Designing a minibinder for a Bacillus cereus group protein

The target is a group-specific protein from the Bacillus cereus group. The surface the binder covers is mostly helical, with exposed tyrosine, leucine and methionine side chains amid charged residues, loops and strands.

Target sequence: MTNELVNECQTYYASAIAERFKNDPRGIKILQSFLEIDTEGTIIGPRSMNKMSIAKQTEILRAVVGYYVDLMYMSCILEIDSSIGSKNSFYALSSLGTEVLEILLGNDEE

Starting binder, 83 residues: PSAEERRAERQARMKEFLRKVGLAEEEAQFVVDVHANAPELSNELIDAIGDIQENAPEGEIKEKILAAAQEYVKRRRAQLAAQ

Here is the predicted structure of the unmutated complex.
């Protein structure tokens, strides 16, 4: 881990980012698309997605998904999965993005 | 990839995105130069689209992002000029 990226992707932004998204159904749907869920609704684990797959999964317009994904990448919520050699980038939740989504999914705590 | 390579990729993608929404080349480069990490700008851009109706046309989203980016450039230039 480098000092330069620690400032960019530090986890202290997670609650602020989650607060931004909690009233944004499209943003939440897009974040959730990075979690593979079985037929019983159980989260299997994270997965990589490209913009087209996200649009199909969420039923959000491809162009809108593109804007969200690009902004989430620039804010360190997403990272590029370079293990997939494709001209269409695949993205995955970063550690920050995972924390954001955990807060969003856990906001109904009691 | 190295931390430096990841930063360079993020900066390249940021410039590409800003150019795509309509920001001029020199303005997009200015943003990259003054904002090595983009969490503040990215939050402002996300906020700009958060006020758009869910069924808003794509062009409205693009225009909102462009306007917010242009305002950011204007604000940052004024700040730097005052130093």

The binder's first, third and fourth helices gather around the target helix carrying Tyr67, Asp70, Leu71, Tyr73 and Met74. Every structure and effect on binding described here is computed, not measured. Substitutions are always in the binder, and each mutant is built from, and compared with, the best design so far.

Q: Binder Phe17 rests against target Tyr67, Asp70, Leu71 and Met74, while binder Glu54 grazes target Arg26. Would Phe17 to Arg with Glu54 to Lys disrupt binding?

A: Yes, predicted binding is severely disrupted, and the mutant cannot be placed reliably on the target. Arginine probably suits this largely nonpolar patch poorly, though the lysine could also repel target Arg26.

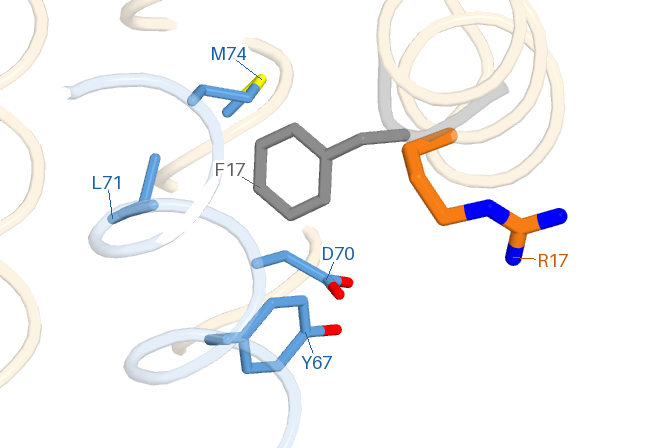
Phe17 to Arg, overlaid on the earlier pose, with the old side chain gray, the new one orange, and target Tyr67, Asp70, Leu71 and Met74 blue. Each close-up shows one of several predicted models, with close polar atoms joined by dashes; only those that persist from model to model count as bonds in the text.

Q: Binder Asn37 has no steady partner, Ser42 meets target Ser75, and binder Glu58 meets target Ala63 and Tyr67. Does Phe17 to Arg with Asn37 to Asp, Ser42 to Asn and Glu58 to Asp make a weaker binder?

A: Yes, it is predicted to be far weaker, again with no dependable placement. Losing the phenylalanine ring is the shared suspect, but neither mutant tests that alone.

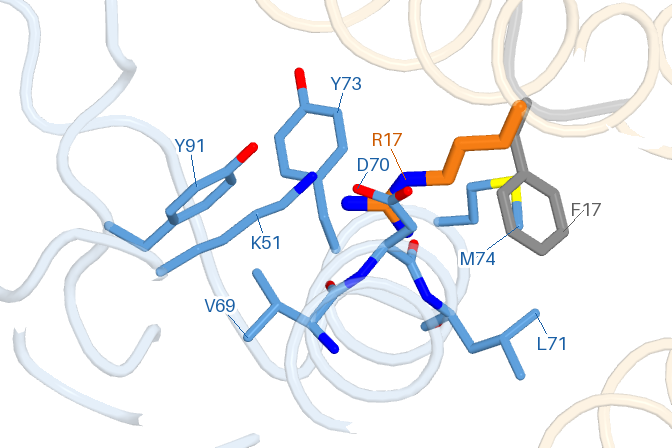
Phe17 to Arg, overlaid on the earlier pose, with target Asp70, Leu71, Tyr73 and Met74.

Q: Binder Arg13 lies against target Tyr73 and Ile80 and hydrogen-bonds to target Ser89 and Tyr91. What affinity change is expected from Arg13 to Tyr, with the noncontacting Asn37 to Ser?

A: A predicted increase, and both are carried forward. Tyr13 hydrogen-bonds to target Asp70 and Tyr91 and nestles among them and target Tyr73, Met74 and Ile80. A ring tipped with a hydroxyl plausibly suits this partly polar pocket. Ser37 makes no steady contact, though it may contribute indirectly.

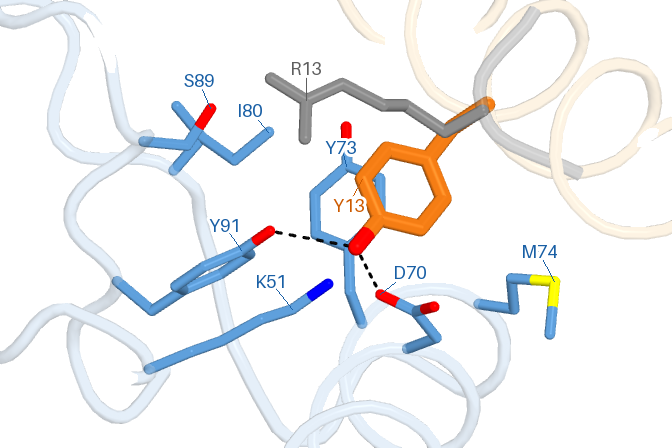
Arg13 to Tyr among target Asp70, Tyr73, Met74, Ile80 and Tyr91.

Q: Binder Tyr13 fills that pocket, while binder Ile49 and Glu58 touch target Leu71 and Ala63, respectively. Could you check whether Tyr13 to Arg, Ile49 to Val and Glu58 to Lys give a better binder?

A: No, they give a far poorer one in the prediction. The binder sits differently, with its Arg13 salt-bridged to target Glu99, its Val49 on target Ala16, and its Lys58 hydrogen-bonded to the backbone of target Met74. Losing the ring while adding positive charge may undo the earlier fit.

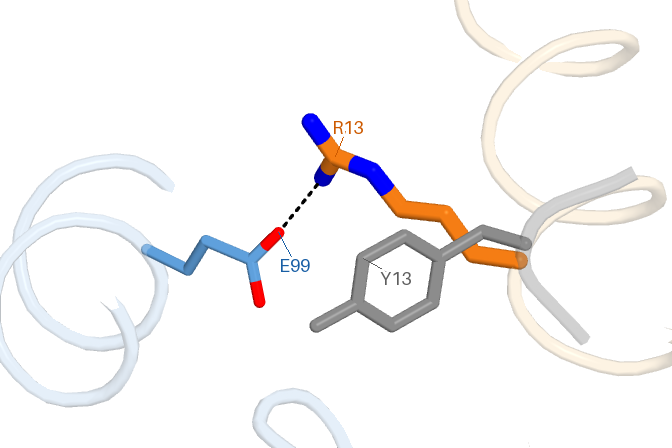
Tyr13 to Arg with target Glu99, the old binder overlaid on the new pose.

Q: Binder Arg6 lightly touches target Ile80, as binder Ile46 does target Leu71 and Ser75. Binder Gln53 and Lys62 graze target Arg26 and Tyr67, respectively. How would you rate Arg6 to Asn, Ile46 to Val, Gln53 to Tyr and Lys62 to Met?

A: Very harmful to predicted binding, most likely, and no trustworthy complex emerges. Such faint contacts do not explain so large a loss.

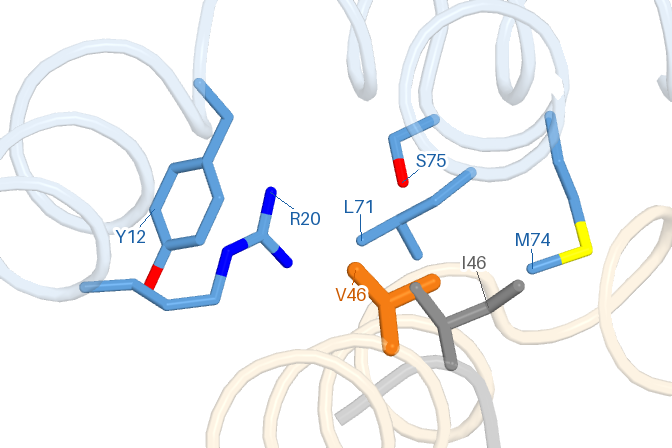
Ile46 to Val with target Tyr12, Arg20, Leu71, Met74 and Ser75.

Q: Binder Arg7 skims target Leu5, Val6 and Glu8, and binder Gln11 has no steady partner. Would Arg7 to Lys with Gln11 to Lys bind better or worse?

A: Neither; predicted binding is about the same, and the pair is not kept. The binder shifts, bringing its Lys7 onto target Leu5 and its Ser42 onto target Met74, while its Tyr13 stops leaning on target Tyr91. These changes may cancel out.

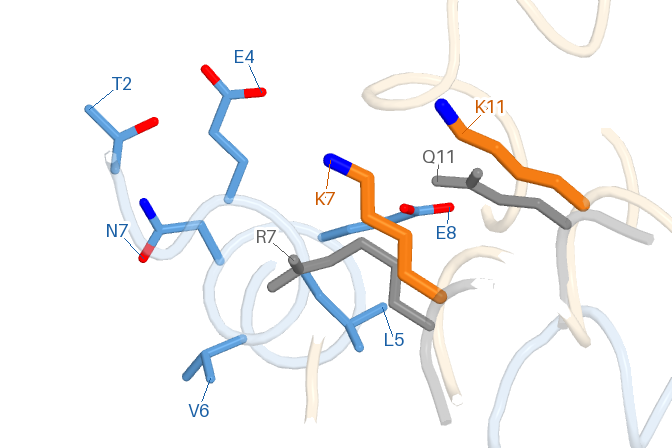
Arg7 to Lys and Gln11 to Lys with target Leu5, Val6 and Glu8.

Q: Neither binder Asn43 nor Asp51 touches the target consistently. Would Asn43 to Phe with Asp51 to Glu disrupt binding?

A: No, they enhance predicted binding, and both are kept. In a shifted pose, Phe43 reaches target Ala16, Ile17 and Arg20, and binder Pro39 meets target Tyr13. Binder Glu51 finds no steady partner, so newly covered nonpolar surface seems the likelier explanation.

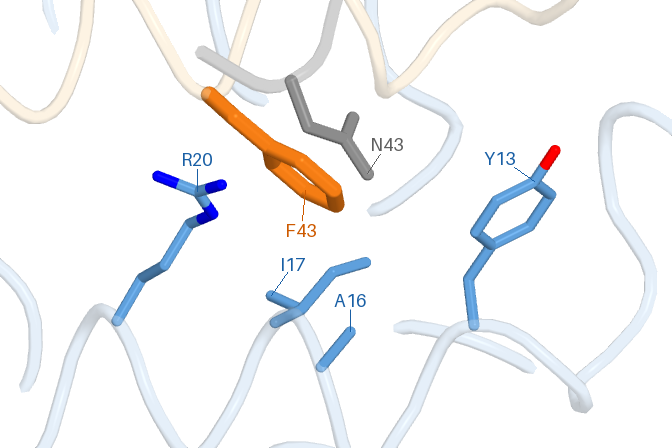
Asn43 to Phe with target Tyr13, Ala16, Ile17 and Arg20, the old binder overlaid on the new pose.

Q: Binder Phe17 still covers target Tyr67, Asp70, Leu71 and Met74, and binder Ile65 leans on target Tyr67. Do Phe17 to Val and Ile65 to Met weaken binding?

A: Yes, modelled binding is far weaker. Val17 retains only target Asp70, and binder Met65 has no steady contact. The binder shifts, gaining polar links but losing third-helix contacts with target Phe21, Leu71 and Ser75. Alongside the arginine mutants, this suggests that position 17 needs bulk as well as nonpolar character, though the methionine may share the blame.

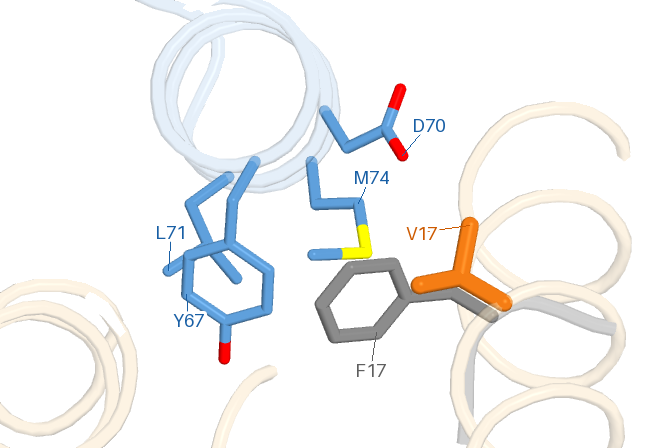
Phe17 to Val with target Tyr67, Asp70, Leu71 and Met74.

Q: Binder Arg10 lies along target Tyr73 and Cys76, hydrogen-bonding to the former's backbone. Binder Asp47 salt-bridges to target Arg20, and binder Ile61 touches target Tyr67. What affinity change is expected from Arg10 to Ala, Asp47 to Glu and Ile61 to Lys?

A: A large predicted decrease, with no reliable pose. Alanine cannot supply arginine's side-chain hydrogen bond, glutamate lengthens a salt-bridge partner, and lysine puts charge at a nonpolar contact. Any of these could matter.

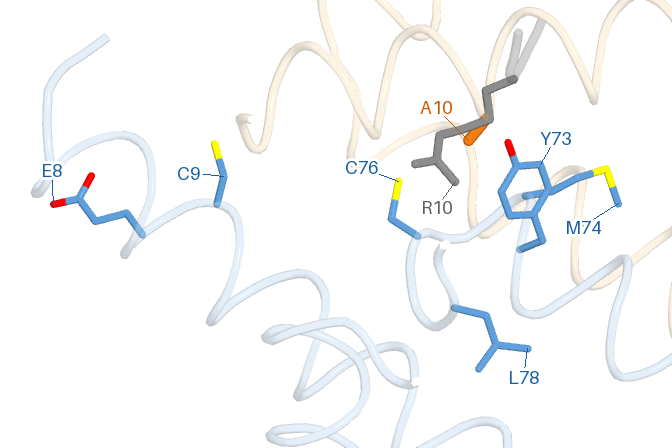
Arg10 to Ala with target Tyr73, Met74, Cys76 and Leu78.

Q: Binder Arg10 holds those same contacts, and binder Met14 rests on target Met74. Could you check whether Arg10 to Met with Met14 to Ser beats the best design so far?

A: No, it is predicted to bind far more poorly, and its placement is uncertain. Methionine preserves length but, like alanine, lacks arginine's charge and hydrogen-bond donors. That may explain the loss, as may shrinking position 14 to a polar serine.

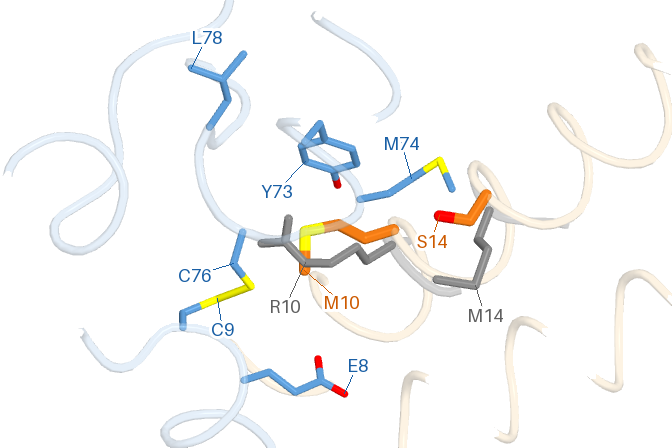
Arg10 to Met and Met14 to Ser, overlaid on the earlier pose, with target Tyr73, Met74 and Cys76.

Q: Binder Pro39 touches target Tyr13, while binder Glu58 meets target Ala63 and hydrogen-bonds to target Tyr67. How would you rate Pro39 to Arg with Glu58 to Lys?

A: Very harmful, the prediction suggests. Arg39 only brushes target Thr11 and Tyr12, binder Lys58 has no steady partner, and the shifted binder loses contacts with target Leu71 and Ser75. Reversing the charge at position 58 has accompanied a large loss before, but losing proline's rigidity could also contribute.

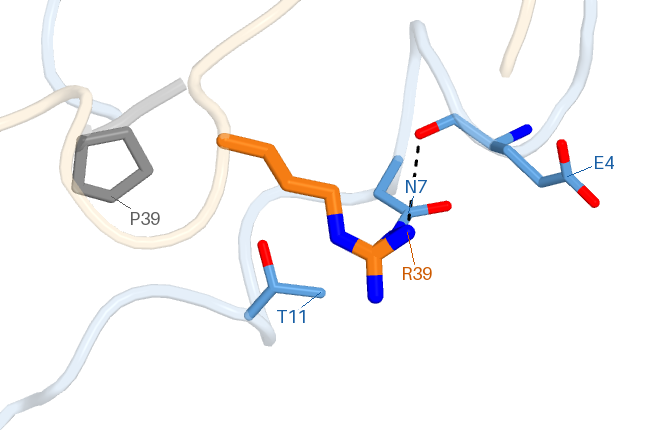
Pro39 to Arg with target Glu4, Asn7 and Thr11, the old binder overlaid on the new pose.

Q: Binder Tyr13 hydrogen-bonds to target Asp70 and Tyr91, and binder Ser37 grazes the target's own Tyr13. Would Tyr13 to Arg with Ser37 to Asn bind better or worse?

A: Far worse, by prediction. Arg13 lies against target Tyr73 and Cys76 and hydrogen-bonds to the backbone of target Leu78. The pose shifts, shedding contacts with target Leu71 and Ser75 and bringing binder Glu54 near the like-charged target Asp24. The tyrosine probably anchors the binder, although both positions again change together.

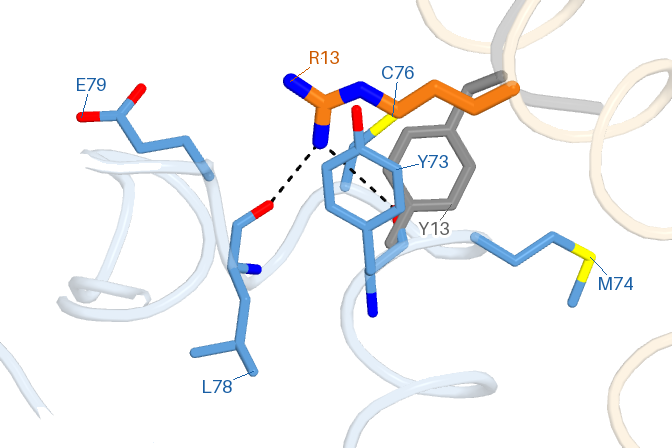
Tyr13 to Arg with target Tyr73, Cys76 and Leu78, the old binder overlaid on the new pose.

Q: Binder Glu9 grazes target Tyr73, binder Ile46 contacts target Phe21 and Leu71, and binder Glu54 skims target Arg26, Glu59, Leu61 and Val64. Would Glu9 to Ala, Ile46 to Phe and Glu54 to Leu disrupt binding?

A: No, they enhance predicted binding, and all are kept. Phe46 spans target Tyr12, Leu71, Met74 and Ser75, binder Leu54 meets target Asp24, and binder Ala9 still grazes target Tyr73. The pose shifts, with binder Phe43 reaching target Tyr12 and binder Phe17 leaving target Leu71. The larger ring may fill space better, and removing an acid near target Asp24 may also help.

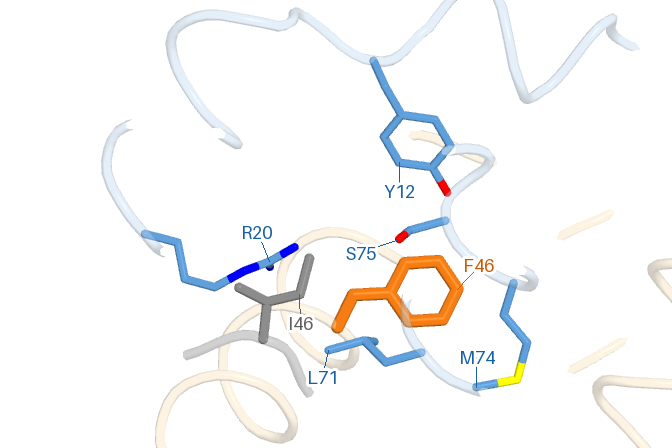
Ile46 to Phe with target Tyr12, Leu71, Met74 and Ser75, the old binder overlaid on the new pose.

Q: Binder His35 touches target Glu8. Binder Gln53 contacts target Tyr67, Tyr68 and Leu71, hydrogen-bonding to the Tyr67 backbone and, through its own backbone, to target Arg26. Do His35 to Tyr and Gln53 to Leu weaken binding?

A: Yes, computed binding is far weaker. Tyr35 merely brushes target Met74, and binder Leu53 retains only target Tyr67. The binder shifts, losing fourth-helix contacts with target Leu61 and Tyr67. Glutamine's hydrogen bonding may help hold this particular design in place.

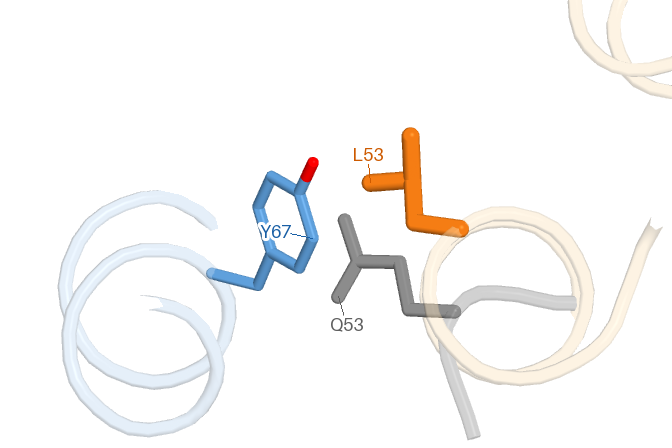
Gln53 to Leu with target Tyr67, the old binder overlaid on the new pose.

Q: Binder Phe43 now rests on target Thr11 and Tyr12. Could you check whether Phe43 to Pro, together with His35 to Tyr and Gln53 to Leu, beats the best design so far?

A: No, it is predicted to be a far poorer binder. Tyr35 hydrogen-bonds to the backbone of target Met74, but binder Pro43 only grazes target Arg20, and binder Leu53 again retains just target Tyr67 in a shifted pose. The other substitutions fare badly without proline, so its own cost is unclear.

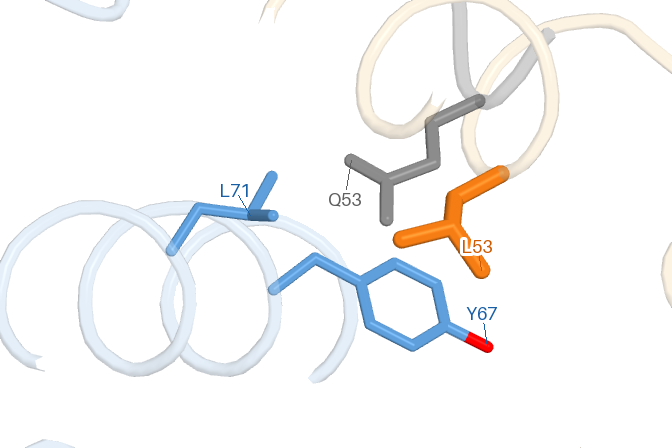
Gln53 to Leu with target Tyr67 and Leu71, the old binder overlaid on the new pose.

Q: Binder Ala3 and Ala69 have no steady target partners. What affinity change is expected from Ala3 to Glu and Ala69 to Val, together with His35 to Tyr and Gln53 to Leu?

A: A predicted increase, and all four are kept. Glu3 hydrogen-bonds to target Asn7, and binder Tyr35 touches target Glu8 while bonding to the backbone of target Met74. Binder Leu53 lies against target Tyr67 and Tyr68, retaining the backbone bond to target Arg26. Binder Arg7 gains a salt bridge to target Glu8 and a bond to the backbone of target Val6. The substitutions at positions 3 and 69 together rescue an otherwise unfavorable pair, perhaps by steadying the pose.

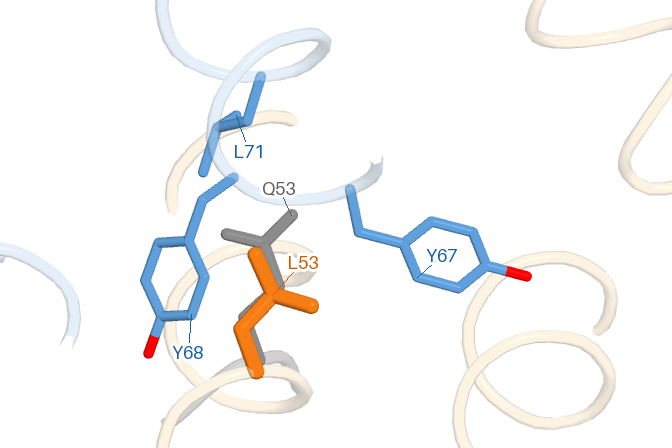
Gln53 to Leu with target Tyr67, Tyr68 and Leu71.

Q: Binder Ser37 skims target Val6, and binder Leu53 rests on target Tyr67 and Tyr68. Would Ser37 to Leu with Leu53 to Tyr bind better or worse?

A: Worse, by prediction. Leu37 has no steady partner. Binder Tyr53 adds contact with target Leu71 and a bond to the backbone of target Tyr67, but binder Arg7, Phe17 and Glu58 lose target Val6, Tyr67 and Leu61, respectively. The bulkier ring may gain locally at the expense of the wider fit.

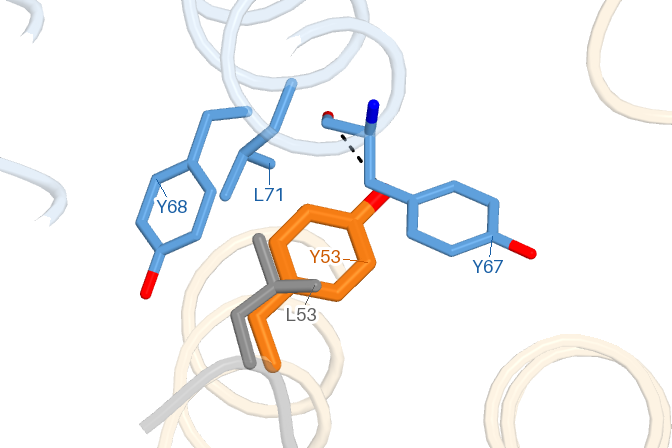
Leu53 to Tyr with target Tyr67, Tyr68 and Leu71.

The best design overall carries Ala3 to Glu, Glu9 to Ala, Arg13 to Tyr, His35 to Tyr, Asn37 to Ser, Asn43 to Phe, Ile46 to Phe, Asp51 to Glu, Gln53 to Leu, Glu54 to Leu and Ala69 to Val. It is predicted to bind far better than the start, with a confidently modelled interface.

Final sequence: PSEEERRAARQAYMKEFLRKVGLAEEEAQFVVDVYASAPELSFELFDAIGEILLNAPEGEIKEKILAAVQEYVKRRRAQLAAQ

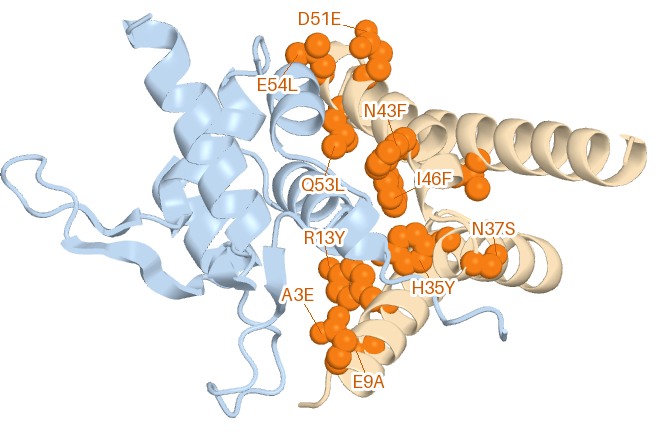
The whole final complex, with the target pale blue, the binder pale orange, and side chains that differ from the start as orange spheres.

What does this target want from a binder? Since substitutions come in groups, preferences at single positions remain inferences. The predictions favor aromatic binder residues around target Met74: Phe17, Phe46 and Tyr13, which also hydrogen-bonds to target Asp70 and Tyr91. They favor binder Arg10 for bonding to the target backbone, Phe43 against target Thr11 and Tyr12, and keeping the nonpolar binder residues Met14, Pro39, Ile49, Ile61 and Ile65. At the edges, binder Glu3, Arg7 and Asp47 pair with target Asn7, Glu8 and Arg20. Binder Tyr35 and Leu53 are favored only alongside Glu3 and Val69. The predictions argue against arginine at binder positions 13 or 17, a small side chain at 17, tyrosine at 53, lysine at 58, and giving up the arginine at 10.